# Nanobody design review: a cold-shock protein from Pseudomonadota

Target, a cold-shock protein from Pseudomonadota: MSTGIVKWFNSTKGYGFIQPDDGSADVFLHISAVERAGMSNIGEGKKVSFDVERGRTGKTAAVNLTAL

Starting nanobody, numbered sequentially along the chain: QVQLVESGGGLVQAGGSLRLSCAASGSLAGIDFLGWYRQAPGKQRELVAVIYDSGSTIYADSVEGRSTISSDNAKNTVYLQLSSLKPEDTAVYYCNALRLPSPRRRNPADYWGQGTQVTVSS

Structure prediction before any mutation:
């Protein structure tokens, strides 16, 4: 489990990025993770907790999102 | 660099089924998210289903239990099987492919098809 702040999110494109609190690289955030968490708004500055899911190519995305 | 073309839409009676296809003109290798969205007249485009590169799938509540997203990388094609169709499923359905940033590409790249009309009659 990681924590961070939404850096930006574009609802028209359906994605954005989280800036982790530990200073590691930005984590990709897909709209499906936002919707699965039941959140109706998400934007720059929202504090969140999340897990990192790694795909087969080694790229990562946020999952199990929760508003803090 | 990836062009997406949807097909398989049409007019269908309520309770029917359709299989939508999305053919990619380029390789889907390196694509991290494959998905389907839809837009009904006067409404915003909404997620229908997505496959993460990990194999995880997420469906919108409105279609969960009635839809299946899948991909065939050998054919560079993604599919959406819809069943138990309802008039509220009437929309233009769009295929979407998304490539995540990497050391060689700092920005995400998203690709959209032109859409295929699905009309469900009562």
């Amino acid at each position: 489990m990681s924590t961070g702040i939404v850096k930006w999110f574009n609802s028209t494109k359906g994605y954005g990025f989280i800036q982790p609190d530990d200073g590691s690289a930005d984590v990709f955030l897909h709209i499906s993770a936002v919707e699965r968490a039941g959140m109706s708004n998400i934007g720059e500055g929202k504090k969140v907790s999340f897990d990192v899911e790694r795909g087969r190519t080694g790229k990562t995305a946020a999952v199990n999102l929760t508003a803090l | 660099q990836v062009q997406l073309v949807e097909s398989g839409g049409g007019l269908v009676q309520a309770g029917g089924s359709l299989r939508l296809s999305c053919a990619a003109s380029g390789s889907l290798a390196g694509i991290d998210f494959l998905g389907w969205y839809r837009q009904a007249p006067g409404k915003q485009r909404e997620l229908v289903a997505v496959i993460y590169d990990s194999g995880s799938t997420i469906y919108a509540d409105s279609v969960e239990g009635r839809s299946t997203i899948s991909s065939d990388n050998a054919k560079n094609t993604v599919y959406l099987q819809l069943s138990s169709l309802k008039p509220e499923d009437t929309a233009v359905y769009y295929c979407n492919a998304l490539r995540l940033p990497s050391p060689r590409r700092r920005n995400p790249a998203d690709y959209w098809g032109q859409g295929t009309q699905v009309t469900v009659s009562s």

All structures here are predicted, and every statement about binding comes from calculations on those models, not from measurement.

## Round 1: L98R

L98R, in the binder's CDR3, ranks far worse than the starting design and is dropped. The leucine lies against the target's Y15 and F28, aromatic residues on its strands, whereas the arginine variant cannot be placed reliably. A charged group is probably a poor replacement for a compact hydrocarbon among these rings.

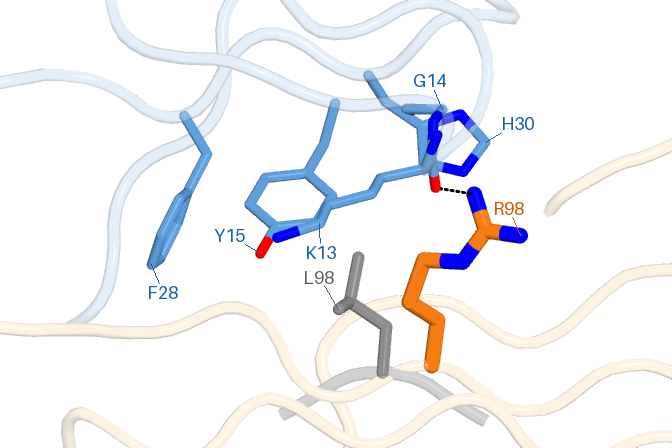
L98R is shown near target K13, Y15, F28 and H30, with the old side chain gray, the new one orange and target residues blue. Dashes in these pictures mark polar contacts in a single prediction; the text follows the consensus of the predictions, so the two can differ.

## Round 2: Y52F

With Y52F in CDR2, the modelled interaction gets weaker, and the starting design stays the running best. The tyrosine hydrogen-bonds to the target's helical S32. Phenylalanine keeps the ring but lacks the hydroxyl, and the binder's position becomes uncertain. A rigid ring with no polar group may sit poorly beside that serine.

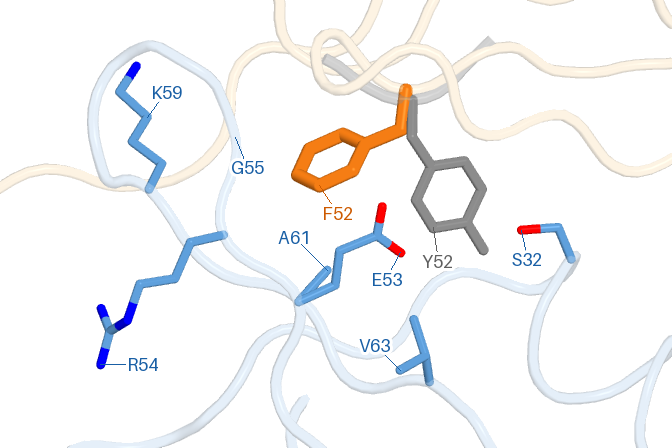
Y52F is shown with target S32, E53, A61 and V63.

## Round 3: S54E and I58L

The CDR2 pair S54E and I58L ranks worse and is not kept. The binder's S54 hydrogen-bonds to target E53, but glutamate finds no stable partner, possibly because the like charges repel. L58 still meets target S32 and R36, as the isoleucine does. The binder also shifts, pulling its F33 off target F28 and A61 and breaking the hydrogen bond from its Y37 to target H30. Neither substitution can be blamed separately.

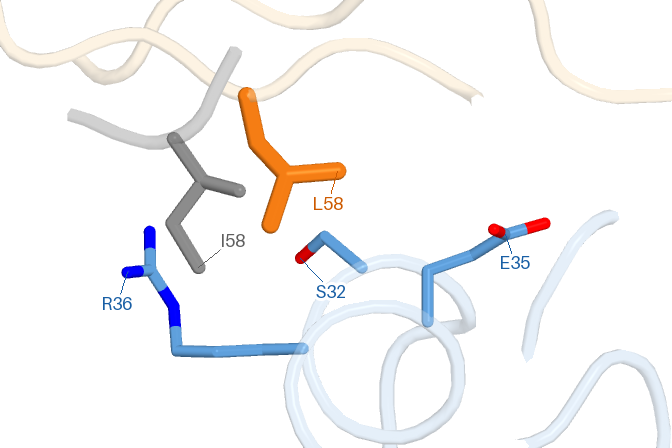
I58L is shown with target S32, E35 and R36.

## Round 4: L100Y and D110I

Together in CDR3, L100Y and D110I are strongly disfavored by the calculation and are discarded. The binder's L100 rests against target F28 and K59, with a backbone hydrogen bond to the latter. Its D110 forms a salt bridge with target K13 and touches Y15. The variant yields no dependable complex. Isoleucine cannot supply the charge pair and tyrosine needs more room than leucine, so either could contribute.

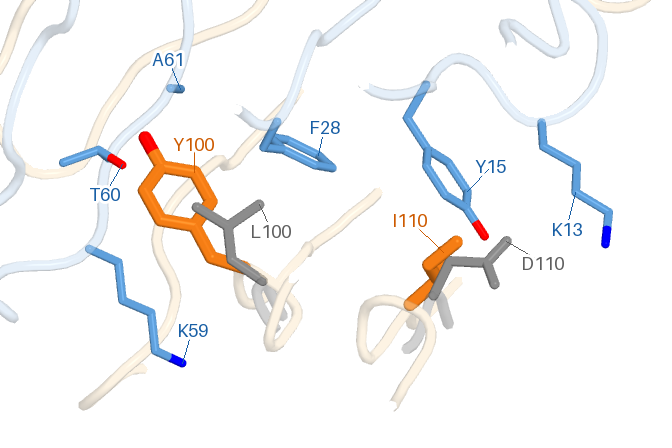
L100Y and D110I are shown with target K13, Y15, F28 and K59.

## Round 5: L100W and S102W

L100W with S102W, both in CDR3, weakens the modelled interaction, so the running best stands. W100 keeps the leucine's contacts and reaches target F17, while W102 lies against target K59, which the serine only grazes. Elsewhere, however, the binder's P108 leaves target F17 and its D110 loses the salt bridge to target K13. The large rings may gain local contact at the expense of the rest of the loop.

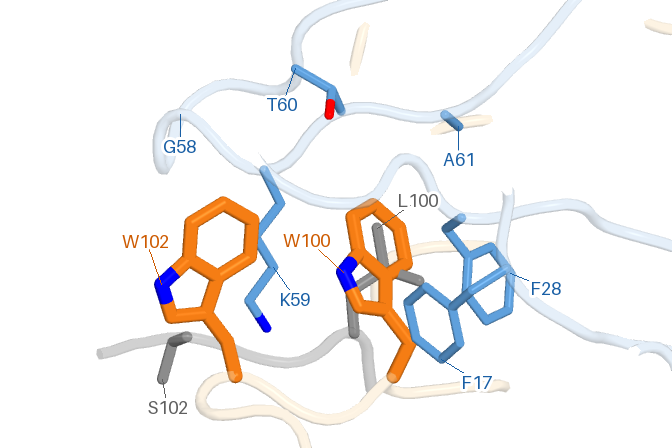
L100W and S102W are shown with target F17, F28 and K59.

## Round 6: F33N and L100H

Combining F33N in CDR1 with L100H in CDR3 ranks far worse, and neither is retained. The binder's F33 covers target F28, H30 and A61, and its L100 meets F28 too. With both replaced, the prediction settles on no reliable arrangement. Surrounding that target phenylalanine with more polar side chains plausibly costs hydrophobic contact, though the share of each is unknown.

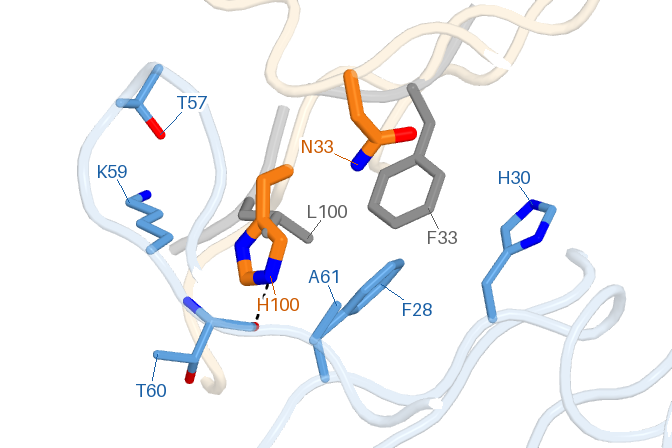
F33N and L100H are shown with target F28, H30, K59 and A61.

## Round 7: V50H and S56K

For V50H and S56K in CDR2, the modelled interaction gets much weaker, leaving the running best unchanged. The binder's V50 sits against target H30, and its S56 hydrogen-bonds to target E53. Lysine could in principle pair with that glutamate, but no trustworthy pose emerges. Histidine may crowd the valine's space, or lysine may be too long here.

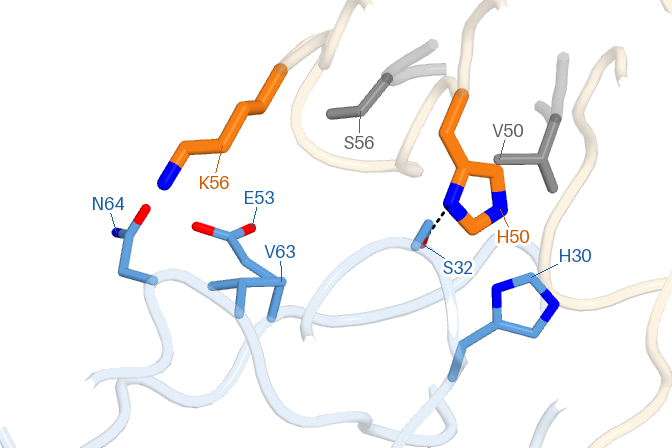
V50H and S56K are shown with target H30, S32, E53 and V63.

## Round 8: D53Q and S54I

D53Q and S54I, in CDR2, leave the ranking about level and are not adopted. Q53 keeps the aspartate's contact with target G55 and the hydrogen bond from its own backbone to target R56, but loses the bond to that residue's backbone. I54 gives up the serine's hydrogen bond to target E53 and only brushes R56. The binder's S56 also lets go of E53, so these polar contacts appear dispensable.

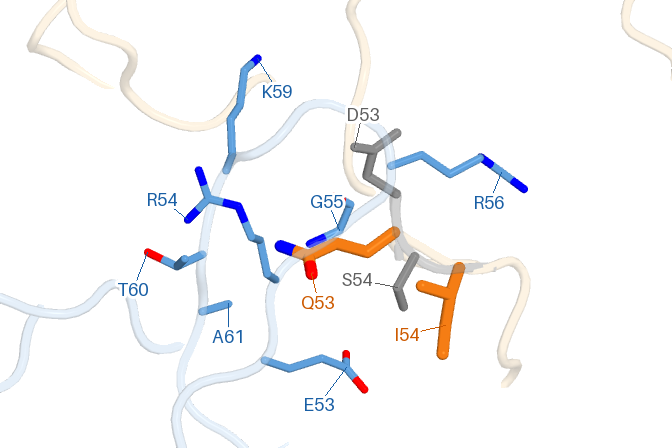
D53Q and S54I are shown with target E53, G55 and R56.

## Round 9: F33D and Y52R

The calculation heavily disfavors F33D in CDR1 paired with Y52R in CDR2, and both are set aside. They remove the ring that meets target F28, H30 and A61 and the tyrosine that bonds to target S32. No credible placement remains. Burying aspartate beside a phenylalanine is likely to be costly, but this pair cannot show what arginine would do alone.

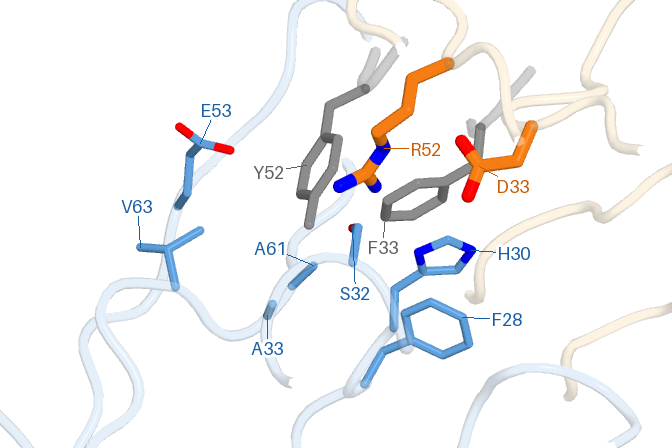
F33D and Y52R are shown with target F28, H30, S32 and E53.

## Round 10: I58L and P108S

I58L in CDR2 plus P108S in CDR3 ranks far below the running best and goes no further. The binder's I58 contacts target S32 and R36, and its P108 lies on target Y15 and F17. The variant's pose is unresolved. Since L58 preserves its contacts in round 3, a polar serine facing the aromatic rings is a reasonable suspect, although it is not tested alone.

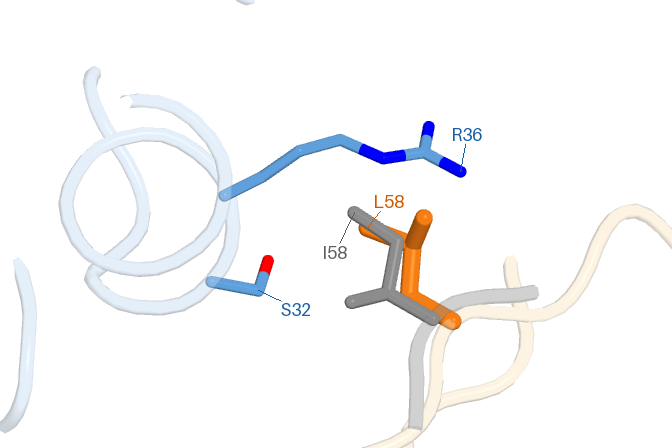
I58L is shown near target S32 and R36, with the variant superimposed on the earlier design's pose.

## Round 11: L100R

L100R in CDR3 makes little difference to the modelled interaction, and leucine stays. Arginine still lies along target F28 and K59, and a hydrogen bond to the backbone of target T60 replaces the one to K59. The binder's L98 loses target Y15 and F28, while its P101 picks up Y15. Arginine's long stem and hydrogen-bonding tip seem to allow a roughly even exchange.

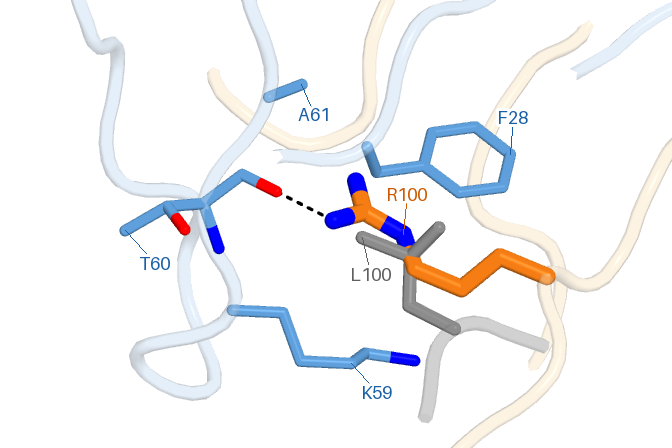
L100R is shown with target F28, K59, T60 and A61.

## Round 12: Y52M

Y52M in CDR2 ranks about the same and is not carried forward. Methionine cannot make the tyrosine's hydrogen bond and only skims target S32. The binder shifts: its F33 leaves target F28 and A61, its P101 reaches F28, and its W112 meets target K13. The bond to S32 is therefore not essential in the model, and a flexible chain may adapt where the phenylalanine of round 2 cannot.

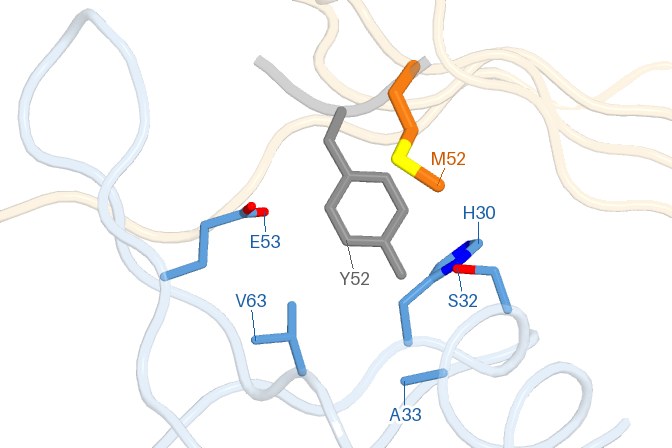
Y52M is shown with target H30, S32, E53 and V63.

## Round 13: T57K

T57K in the binder's CDR2 ranks better and becomes the running best. Neither threonine nor lysine makes a lasting contact with the target from this position. The binder's D53 gains a hydrogen bond to the target's own T57, and the binder's F33 loses target A61. An indirect effect on CDR2 is possible, but the contacts do not explain the gain.

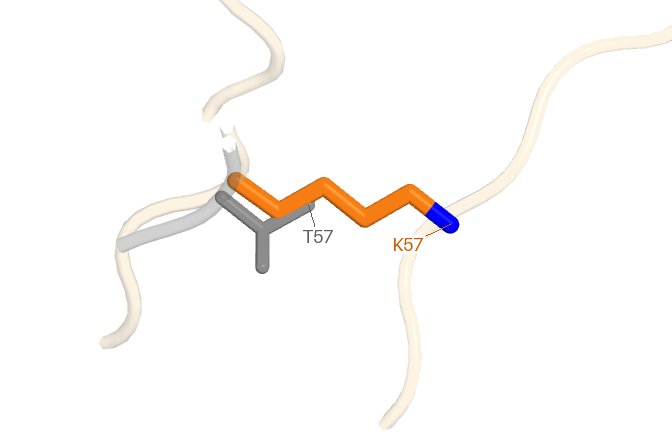
The binder's T57K is shown, with no target residue near enough to be drawn.

## Round 14: Y52S and Y59E

Adding Y52S and Y59E in CDR2 makes the modelled interaction much weaker, so only T57K is retained. S52 bonds to target E53 in place of S32, and E59 loses the tyrosine's faint contact with target R36. The binder moves, and its CDR1 backbone forms new hydrogen bonds with target R56. Its F33 comes off target F28 and H30, and its Y37 also releases H30. The new loop contacts apparently do not make up for leaving those strand residues.

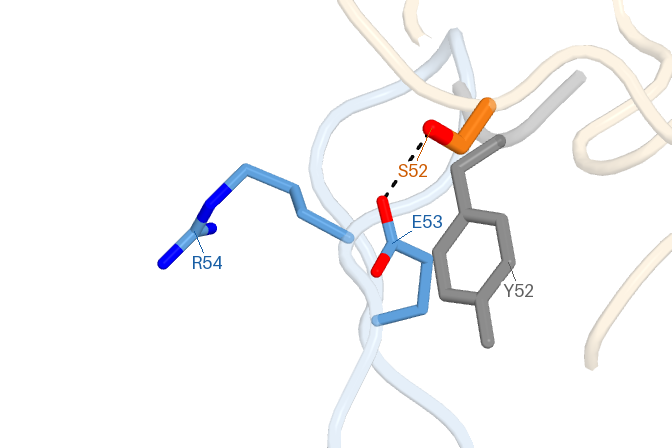
Y52S is shown near target E53 and R54, with the previous binder superimposed on the new pose.

## Round 15: L100F

On its own, L100F in CDR3 is strongly disfavored and is not taken up. Leucine fits against target F28 and K59, whereas phenylalanine leaves the complex without a well-defined pose. Hydrophobicity alone is evidently insufficient. Along with the tyrosine, tryptophan and histidine variants, each of which carries a second substitution, this suggests that a rigid ring suits the site poorly.

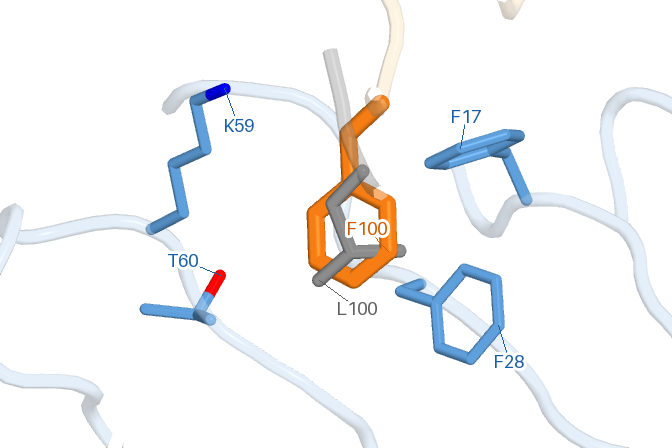
L100F is shown with target F17, F28, K59 and T60.

## Round 16: Y52K and P108A

With Y52K in CDR2 and P108A in CDR3, the modelled interaction gets stronger, and both join T57K in the running best. K52 trades the tyrosine's hydrogen bond to target S32 for a salt bridge with target E53. A108 keeps the proline's contact with target Y15 and meets F28 instead of F17.

The binder's framework residues Y37 and L47 now reach target I31, and its G30 backbone bonds to target K59. Its F33 leaves target F28, and its D53 loses target G55 and T57. Charge pairing and a small nonpolar group against the rings both make chemical sense, but the credit cannot be divided.

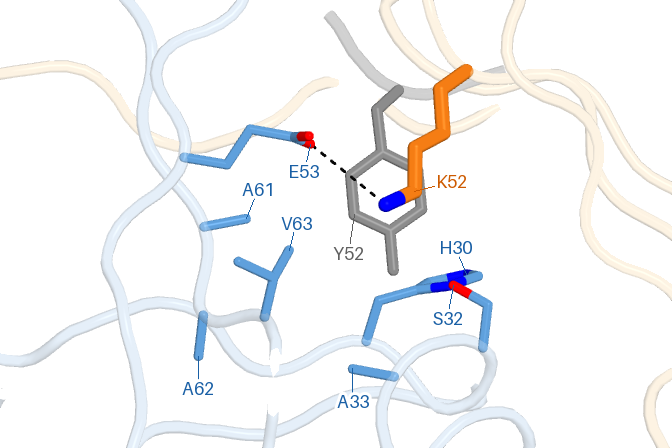
Y52K is shown with target H30, S32, E53 and V63.

## Round 17: L100K

L100K in CDR3 ranks far worse than the new running best, which keeps its leucine. Lysine still touches target F28 and K59, but the binder's R45 loses its hydrogen bond to the backbone of target T12, and its A108 leaves F28. Repulsion from target K59 may contribute. Charge alone is an incomplete explanation, though, because arginine is tolerated on the starting design, where it also bonds to target T60.

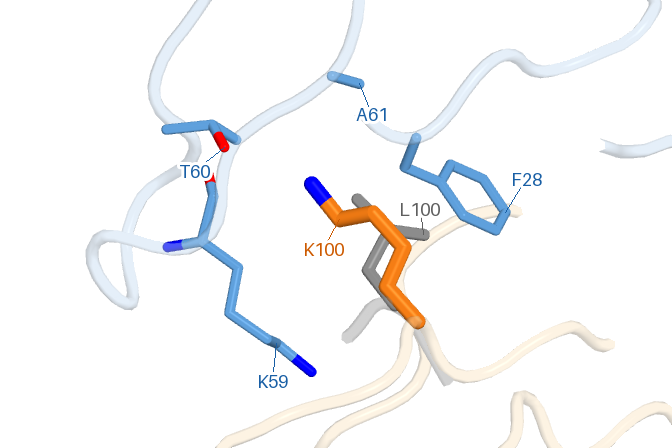
L100K is shown with target F28, K59, T60 and A61.

## Round 18: I58F and A109Y

The calculation is essentially indifferent to I58F in CDR2 with A109Y in CDR3, and neither is kept. F58 retains the isoleucine's contacts with target S32 and R36 and extends along the helix to E35. Position 109 has no consistent target contact before or after. The binder's D32 gains a hydrogen bond to target T57 while its Y37 loses the one to target H30, so the changes may cancel.

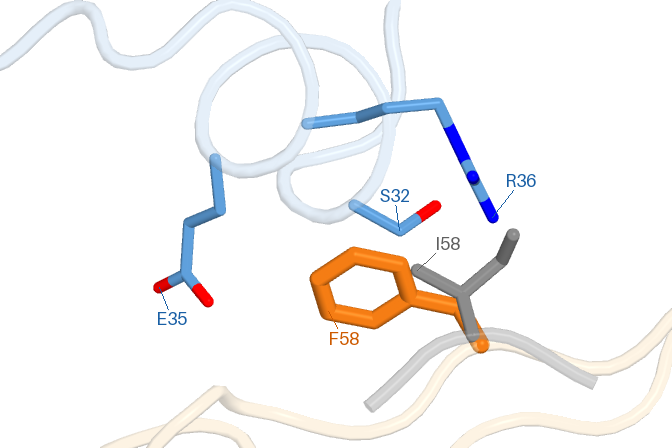
I58F is shown with target S32, E35 and R36.

## Round 19: I58F and N107D

I58F in CDR2, now with N107D in CDR3, ranks about level, and the running best holds. F58 again adds target E35, and position 107 stays clear of the target with either side chain. The binder's L100 regains a backbone hydrogen bond to target K59, but its Y37 again loses the bond to target H30. That recurring loss suggests the larger ring at 58 carries a cost nearby.

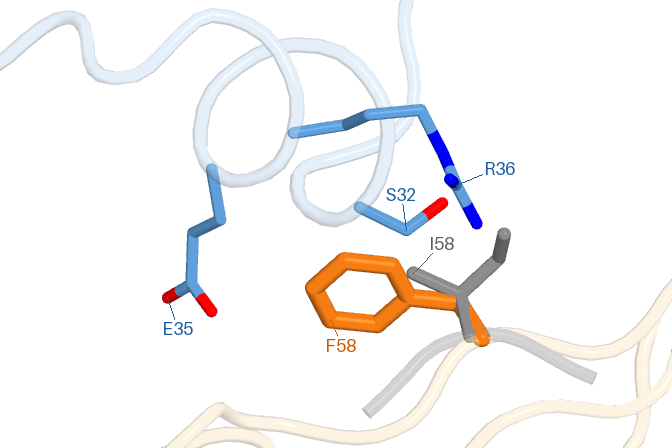
I58F is shown beside the target's helical S32, E35 and R36.

## The best design and what the target wants

The best design carries Y52K, T57K and P108A, ranks far better than the start and has a confidently predicted interface: QVQLVESGGGLVQAGGSLRLSCAASGSLAGIDFLGWYRQAPGKQRELVAVIKDSGSKIYADSVEGRSTISSDNAKNTVYLQLSSLKPEDTAVYYCNALRLPSPRRRNAADYWGQGTQVTVSS

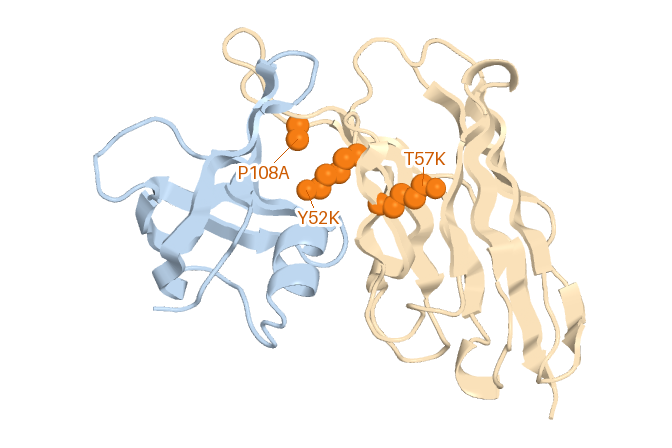
The whole final complex is shown with the target pale blue, the binder pale orange and the side chains that differ from the start as orange spheres.

The predictions favor nonpolar cover for the target's Y15, F17, F28 and H30. CDR3 supplies much of it through L98, L100, P101 and A108, while the binder's F33 and V50 meet H30. Leucine is the safest choice at 98 and 100, and a small nonpolar residue works at 108. Beside this patch, the binder's Y37 bonds to target H30, and its L47 and I58 rest on the helix spanning target I31 to R36. Enlarging 58 to phenylalanine brings no evident advantage.

Around that core, the models favor complementary charges: binder D32 with target K59, binder D110 with target K13, and binder K52 with target E53. The last is supported only together with P108A. Lysine at binder position 57 is also favored, for reasons the contacts leave open.

The calculations argue against arginine at binder position 98, lysine or an aromatic ring at 100, and phenylalanine at 52. With less certainty, since they appear only in pairs, they also disfavor polar replacements at 33, 50 and 108, glutamate at 54 and removal of the charge at 110. Extra contact at one position is not enough, and each substitution is best judged by what it preserves across the rest of the predicted interface.